# Designing a minibinder for a Caldivirga BFN domain-containing protein

The target is a BFN domain-containing protein from Caldivirga.

Target sequence: MPNQETTKDYLEAVVEGVYVTSTGAEAVMLLSTEEWGDFVLPIWIGMAEALSIQKAMGQTDFPRPLTHDLLVDILERLNATIEKVTIDALVDHTYTATIYLKDNRTGSQHYIDARPSDAVAVALRVNAPIFVANHLKQYTVSINELLGKSNQEEGEEGKSI

Starting binder sequence: NRELKRRIRELIAEVRRLIKKLKNIDPDDEEEKREIMEEMESAFGEFGQIVFDVEEENEEEEDEEIQDLLEELKRAMTILMLLQDKKLQ

A model of the two together, with the target as the first chain:
Amino acid sequence: MPNQETTKDYLEAVVEGVYVTSTGAEAVMLLSTEEWGDFVLPIWIGMAEALSIQKAMGQTDFPRPLTHDLLVDILERLNATIEKVTIDALVDHTYTATIYLKDNRTGSQHYIDARPSDAVAVALRVNAPIFVANHLKQYTVSINELLGKSNQEEGEEGKSI
Amino acid sequence: NRELKRRIRELIAEVRRLIKKLKNIDPDDEEEKREIMEEMESAFGEFGQIVFDVEEENEEEEDEEIQDLLEELKRAMTILMLLQDKKLQ
Repeated sequence: MPNQETTKDYLEAVVEGVYVTSTGAEAVMLLSTEEWGDFVLPIWIGMAEALSIQKAMGQTDFPRPLTHDLLVDILERLNATIEKVTIDALVDHTYTATIYLKDNRTGSQHYIDARPSDAVAVALRVNAPIFVANHLKQYTVSINELLGKSNQEEGEEGKSI
Repeated sequence: NRELKRRIRELIAEVRRLIKKLKNIDPDDEEEKREIMEEMESAFGEFGQIVFDVEEENEEEEDEEIQDLLEELKRAMTILMLLQDKKLQ
């Protein structure tokens, strides 16, 4: 299949997973795209945000509404739609995201700067598509390359500076 | 500052060592699994402390070498967590 039409600046992504450290202090969200194959973009996030994303994915049965649930309810009451979210850049060691919001009463479009964790949390709740900037591929990790035992040399871990 | 860089480098090495151990773990060796889980908990604890200490240092001026090391550490930690999910269940 030719992929010349996939030289887009943004690629549709899914949440591959959310993993929490055994200490409960740190969490990482993994984003994947079809175009990146077995490479995933890891974004380290806070525990509250990790729980929120896990709840939106149906991975926990948290009985009370979380902050993102409230936010979505407020947007609905104001007749606003989240059309998509984008993960845009790594600026000053922090990932940035944008929520694309449409005010259905006026037709106005709004672009809201957000943390990736918040953007993903609300997108999942309203089934809005998530996109990642293609240039973020440089920050991905390969699941198969790092987990597999094909030609991997055991001593290569010492090459970093 | 120098001590922080040393701590980050040491943790990177420890995480890479744990990655190698986990890739080669015998799935039926419950003692080895328990031992690795203990070592991983220690590594995660130090990771959290490093993240906290780096954030404190950034209040004055960012050290680019520390940030580069932290990025390398985060990549290694990501792999370790993926392996934990896959190998220790």

All structures and outcomes here are computed predictions, and none has been tested by experiment.

1. What happens when the starting binder takes the swaps K20R in helix 1 and K74W in helix 3? Result: It is predicted to bind much more weakly, so the starting design remains the running best. The binder's K20 has no lasting contact with the target, whereas K74 lies against target W44. The variant cannot be placed on the target with confidence. Position 74 is the likelier cause, since it sits in the interface, but the paired swaps leave that unproven.

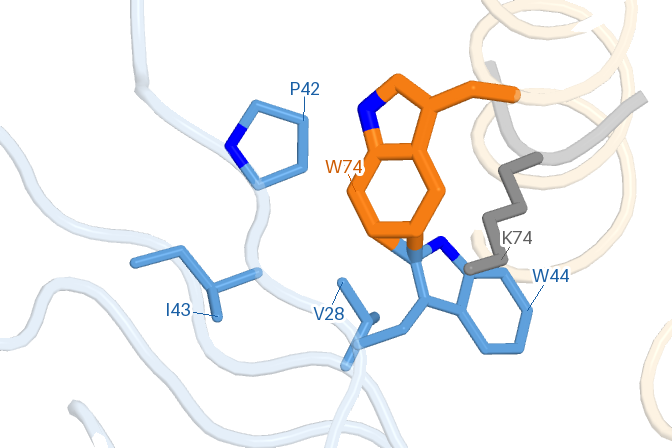
The K74W swap near target V28, P42, I43 and W44, with the old side chain in gray, the new one in orange and target residues in blue. In every panel, a dashed line is a polar contact in that particular model; the text follows the consensus of the predictions, so the two can differ.

2. How do E72A and D85P, both in helix 3, affect the binder? Result: The modelled interaction is about the same, and neither swap is kept. Binder position 72 makes no consistent contact as either glutamate or alanine. D85 rests against target Y19, and proline gives up that contact. Proline usually disrupts a helix, but it may be tolerated here because the chain is almost at its end.

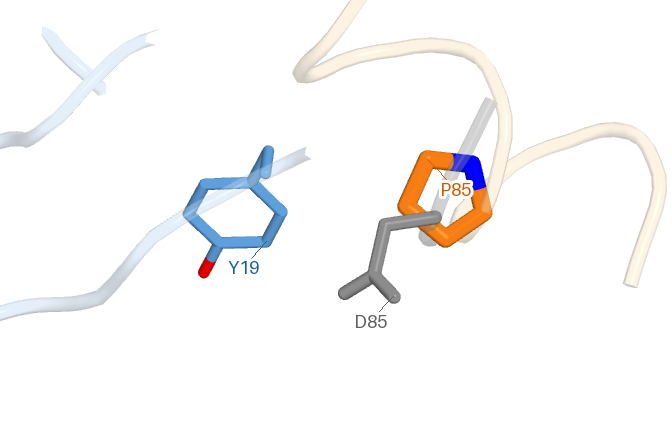
The D85P swap beside target Y19.

3. What comes of introducing leucine into each helix through N24L, F44L and K74L? Result: This is a far poorer predicted binder, and the running best stands. The binder's N24 has no regular partner, but F44 covers target T21 and S22, and K74 meets target W44. No reliable bound arrangement emerges for the variant. Leucine has neither phenylalanine's flat ring nor lysine's reach and charge, so either interface swap could be responsible.

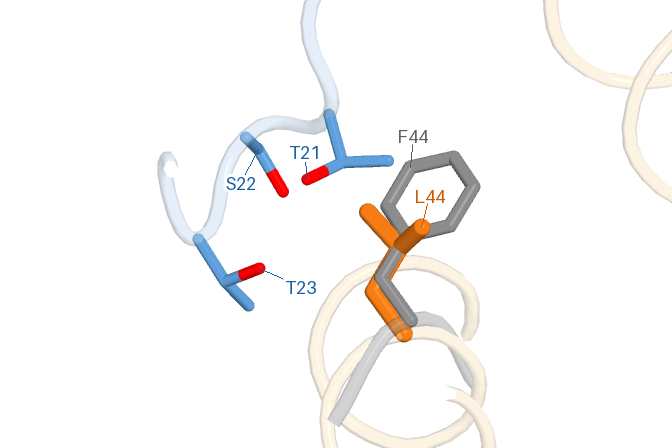
The F44L swap near target T21, S22 and T23, with the variant laid onto the earlier design's pose.

4. Does D85G alone, near the end of helix 3, change the prediction? Result: Predicted binding is essentially unchanged, and the swap is not carried forward. Glycine removes the side chain that touches target Y19 and makes no lasting contact in its place. Together with round 2, this suggests that the binder's D85 contributes little in the starting design, even though it reaches the target.

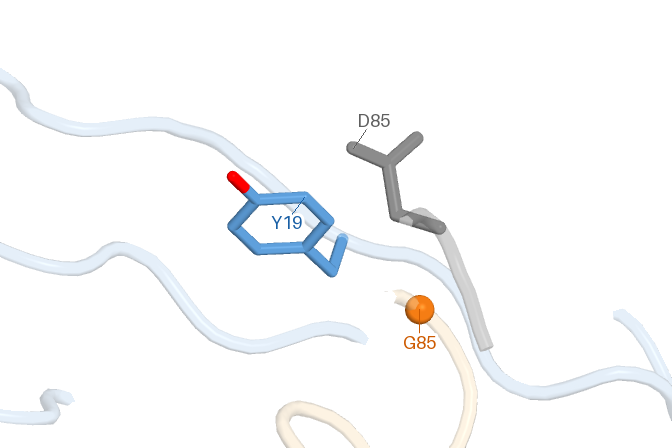
The D85G swap next to target Y19.

5. How does the binder fare with G48N in helix 2 and K74Y in helix 3? Result: The modelled interaction gets much weaker, and both swaps are dropped. Binder position 48 only grazes target E26 before and after, and tyrosine lies against target W44 as lysine does. Elsewhere, the binder's F44 loses target S22 and its Q67 loses target H93. The bulkier side chains may disturb the fit of other residues, although neither swap can be singled out.

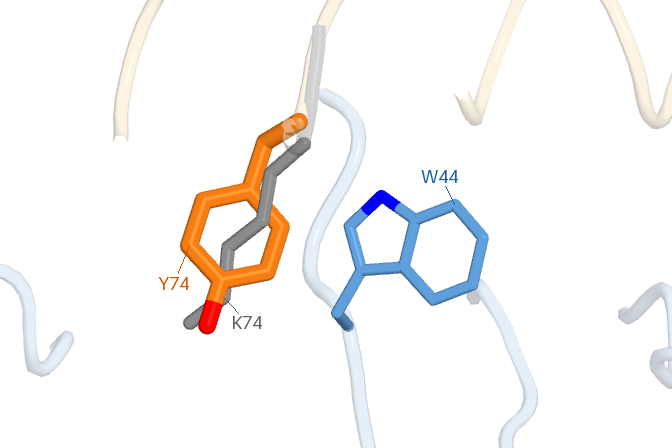
The K74Y swap beside target W44.

6. What is the effect of K23R in helix 1 together with Q67R and R75L in helix 3? Result: The variant is predicted to bind more weakly and is set aside. The binder's R23 turns a glancing contact into a hydrogen bond to the backbone of target L146, and position 67 stays against target H93. Leucine at 75, however, loses arginine's hydrogen bond to the backbone of target T140 and scarcely reaches V141. That loss plausibly outweighs the new bond.

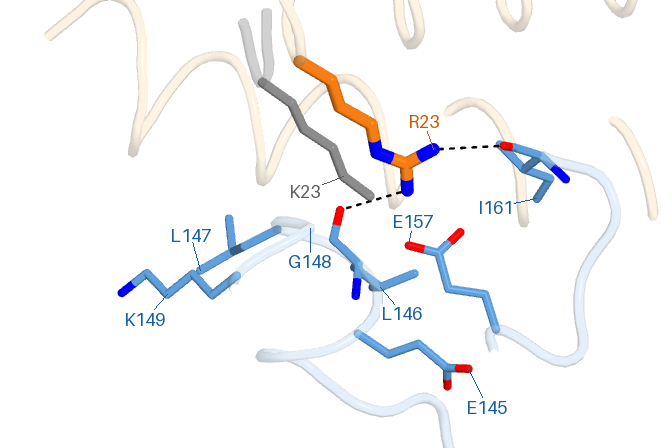
The K23R swap with target E145 through K149, E157 and I161.

7. What follows from V51N in helix 2 and E71D in helix 3? Result: The design is predicted to bind more tightly and becomes the running best. The binder's V51 only brushes target E26, whereas asparagine hydrogen-bonds to it. Likewise, binder E71 hardly meets target H93, whereas the shorter aspartate sits against it and forms a hydrogen bond. Both swaps give a polar target residue a complementary partner, which probably explains the gain, but their shares cannot be separated.

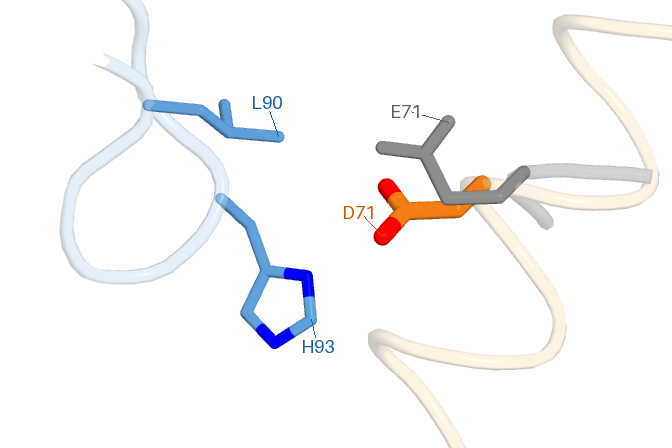
The E71D swap near target L90 and H93.

8. How does the running best respond to F47G in helix 2? Result: It becomes a poorer predicted binder, so F47 stays. The phenylalanine ring lies against target E26 and W44, and glycine keeps neither contact. The binder shifts, bringing its F52 against both target residues and its V54 against E26. Meanwhile, binder F44 leaves target T21, and N51 loses its bond to target E26. The ring at 47 appears to hold helix 2 in register.

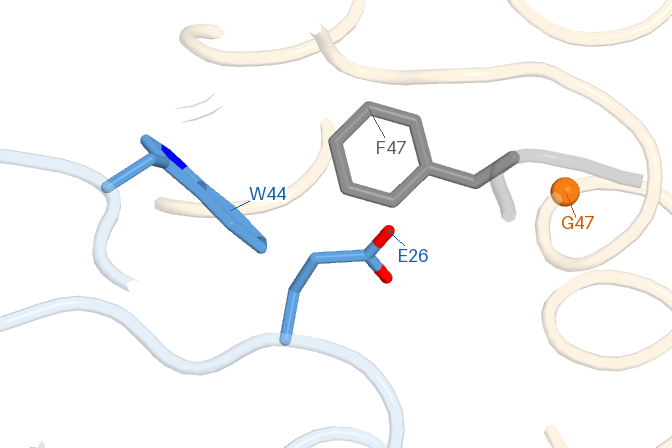
The F47G swap with target E26 and W44.

9. What does L82M in helix 3 do? Result: The modelled interaction gets stronger, and M82 joins the running best. Just before the swap, the binder's L82 rests only on target L30. Methionine keeps that contact and also reaches target Y19, V40 and I143. Its longer, unbranched and flexible side chain seems to fill this hydrophobic patch more fully than leucine can.

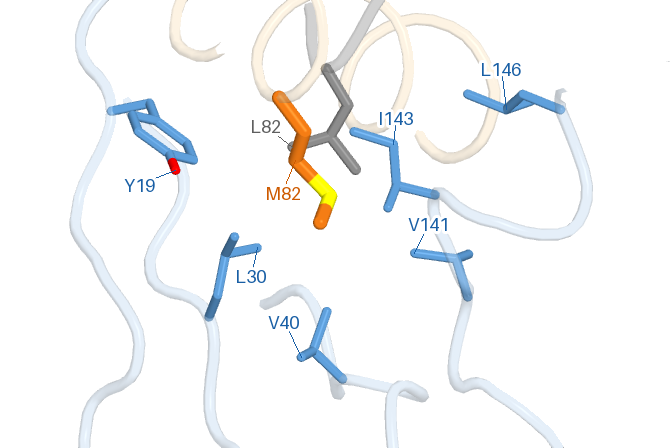
The L82M swap among target Y19, L30, V40, V141, I143 and L146.

10. What happens with R75N, also in helix 3? Result: The variant is predicted to bind more weakly, and R75 is retained. Arginine hydrogen-bonds to the backbone of target Y139 and T140 and leans on V141, while asparagine keeps only the V141 contact. Among other changes, binder M82 loses target V40, and binder K23 gains a bond to the backbone of target E145. As in round 6, a shorter side chain at 75 apparently cannot replace arginine's long reach to the backbone.

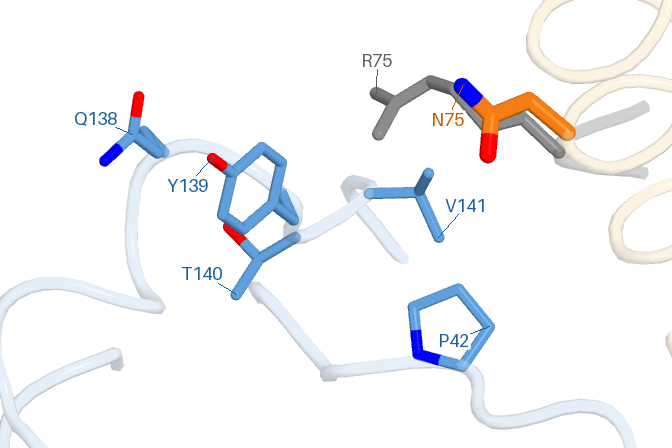
The R75N swap near target P42, Q138, Y139, T140 and V141.

11. How do the helix 3 swaps Q67M and L83V turn out? Result: Together they make a better predicted binder, which becomes the running best. Methionine lies against target H93 as glutamine does, and valine keeps target I143 while giving up L146. The binder's K23 and I79 also leave L146, with K23 bonding to the backbone of target I143 and I79 meeting target V141. The contacts are mostly traded, so they do not clearly explain the gain.

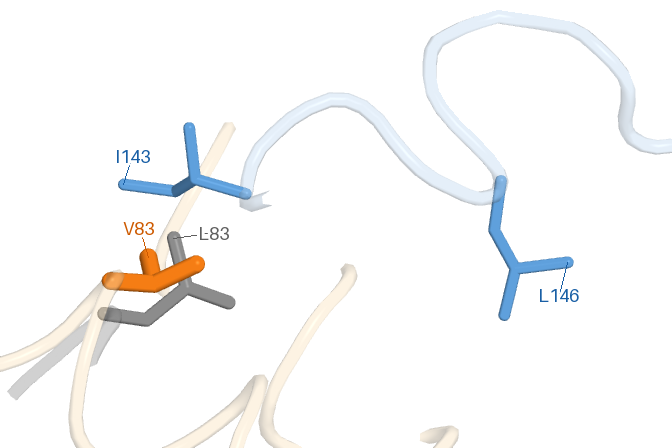
The L83V swap beside target I143 and L146.

12. What results from F44S in helix 2 with M67N and K74I in helix 3? Result: Predicted binding is far weaker, and none of the swaps is kept. In the running best, F44 covers target T21 and S22, M67 meets target H93, and K74 lies along target W44, with a backbone hydrogen bond between them. The variant has no trustworthy placement. As in round 3, binder positions 44 and 74 change together, so their effects remain entangled.

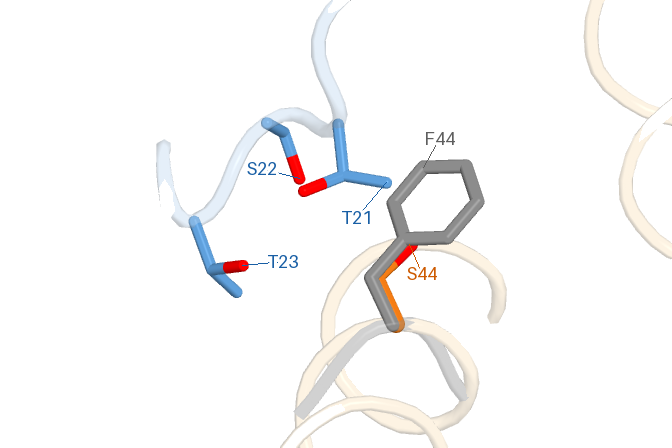
The F44S swap near target T21, S22 and T23, with the variant superimposed on the earlier design's pose.

13. What if G48N in helix 2 is paired with K74I in helix 3? Result: The design is predicted to bind much more weakly and is discarded. Binder position 48 still just skims target E26. Isoleucine at 74 hardly reaches target P42 and W44, and the backbone hydrogen bond disappears. The binder shifts, gaining contacts through I79 and M81 but parting F44 from target S22 and F47 from target E26. Branched isoleucine may fit poorly where slender lysine lies, though G48N could also contribute.

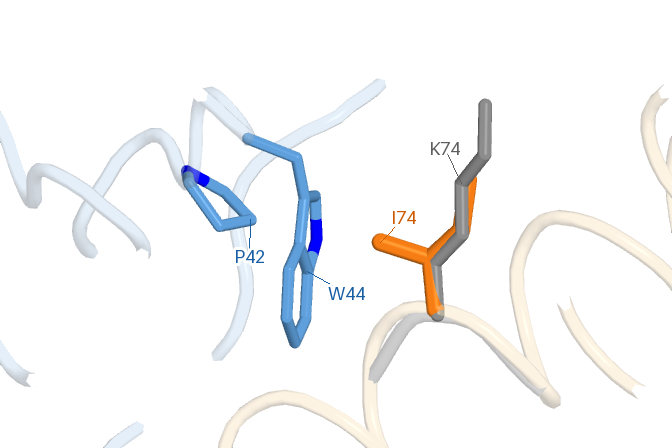
The K74I swap near target P42 and W44, with the old binder laid onto the new pose.

14. Where do F47V in helix 2 and T78F and M81W in helix 3 leave the design? Result: It is a much poorer predicted binder, and the running best is unchanged. All the replaced residues touch target W44, T78 through a hydrogen bond. The binder's T78 also meets target P42, and M81 spans target Y19, V20 and T21. The variant's position is too uncertain to assign contacts. Crowding by the new rings, loss of threonine's hydroxyl and removal of the F47 ring are all possible causes.

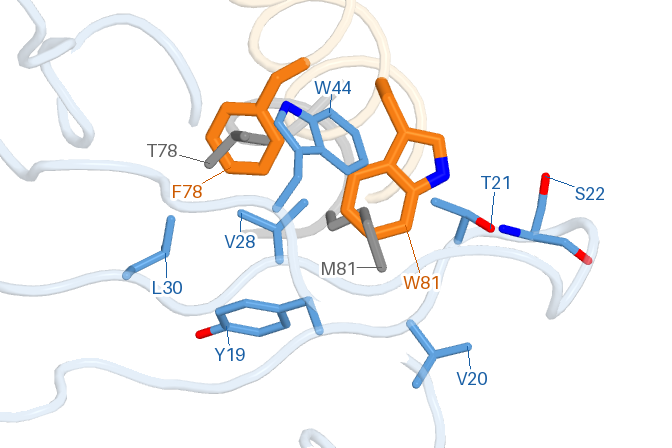
The T78F and M81W swaps with target Y19 through S22, V28, L30 and W44.

15. What difference do G45V in helix 2 and D68N in helix 3 make? Result: The modelled interaction holds about level, and the swaps are not adopted. Binder position 45 has only a faint contact with target T23 before and after, and the same is true of position 68 with target H93. These edge positions seem too loosely engaged for the added bulk or lost charge to matter.

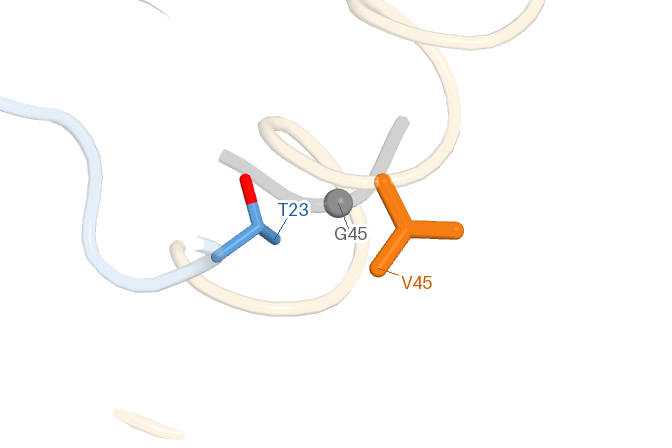
The G45V swap beside target T23.

16. How does the prediction respond to G48P in helix 2 plus E64L and K86R in helix 3? Result: The modelled interaction becomes far weaker, so the running best stays. Binder P48 presses against target A25, where glycine only grazes E26. L64 loses glutamate's hydrogen bond to target H93, while position 86 remains on target I143. Binder F44 also loses target S22, and K74 loses its backbone bond with target W44. Proline may distort helix 2, but this round does not isolate it.

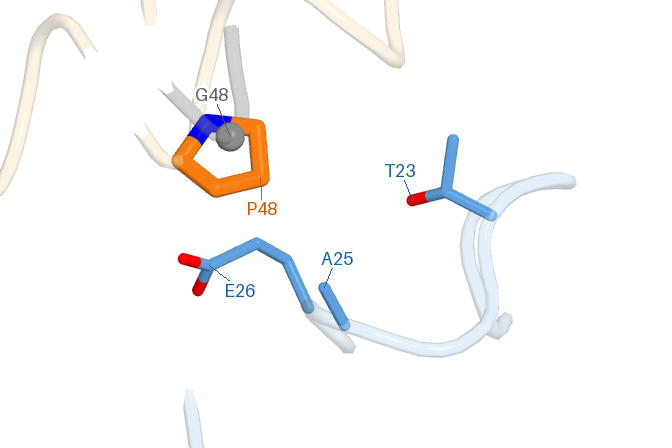
The G48P swap near target T23, A25 and E26.

17. What comes of K23V in helix 1, E41Y in helix 2 and M81L in helix 3? Result: The design is predicted to bind more tightly and takes over as the running best. Binder V23 trades hydrogen bonds to the backbone of target I143 and E145 for nonpolar contact with L146. Y41 lies across target S22 and T23, which glutamate scarcely reaches. L81 keeps target Y19, T21 and W44 but loses V20. Nearby, binder I79 gains target I161, and K86 moves from target I143 to L147. Closer packing at the edges may explain the gain, though no single swap can be credited.

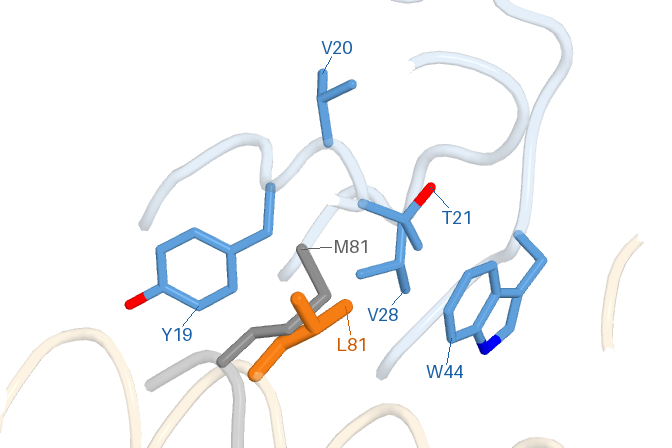
The M81L swap among target Y19, V20, T21, V28 and W44.

18. What is the effect of E62P in the loop before helix 3 and E64R within that helix? Result: Predicted binding stays about the same, and neither swap is kept. Both binder glutamates sit near the negative charge of target D92, and E64 also hydrogen-bonds to target H93. Neither replacement makes a lasting contact. Relief from repulsion may offset the lost bond, or both effects may simply be small.

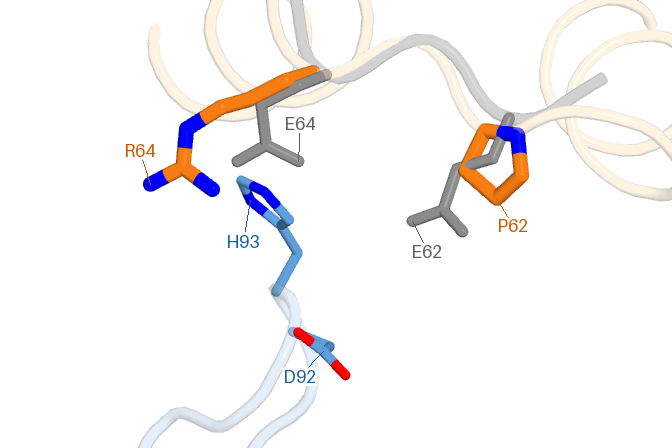
The E64R and E62P swaps near target D92 and H93.

The overall best is the design from round 17, which carries K23V, E41Y, V51N, Q67M, E71D, M81L, L82M and L83V. It is predicted to bind much more tightly than the starting design, and its interface is modelled with confidence.

Final binder sequence: NRELKRRIRELIAEVRRLIKKLVNIDPDDEEEKREIMEEMYSAFGEFGQINFDVEEENEEEEDEEIMDLLDELKRAMTILLMVQDKKLQ

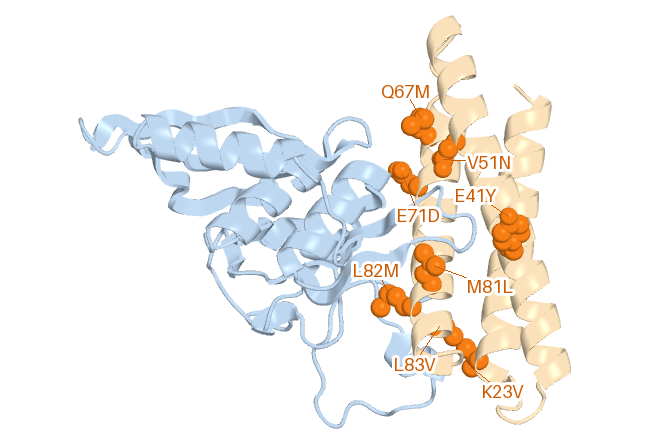
The whole final complex, with the target in pale blue, the binder in pale orange and the side chains that differ from the start as orange spheres.

The predictions favor a binder whose helices 2 and 3 surround target W44 and cover the hydrophobic patch at Y19, L30, V40 and I143. Around W44, the binder supplies an aromatic ring at 47, lysine at 74, a small hydrogen-bonding threonine at 78, and aliphatic side chains at 77 and 81. Single swaps give the clearest support to phenylalanine at 47, flexible methionine at 82 for the patch, and arginine at 75 to reach the backbone of target Y139 and T140.

At the edges, the evidence comes from combined swaps. It favors aromatic rings at binder positions 41 and 44 over the target's T21 to T23 loop, asparagine at 51 for target E26, and aspartate at 71 with methionine at 67 for target H93. Small nonpolar side chains at binder positions 23 and 83 appear to suit target L146 and I143.

The predictions argue against stripping the ring from binder position 47 or shortening the side chain at 75. Replacing the binder's F44, G48 or K74, or putting large rings at 78 and 81, also looks risky: every such variant is a far poorer predicted binder, although each carries other swaps too.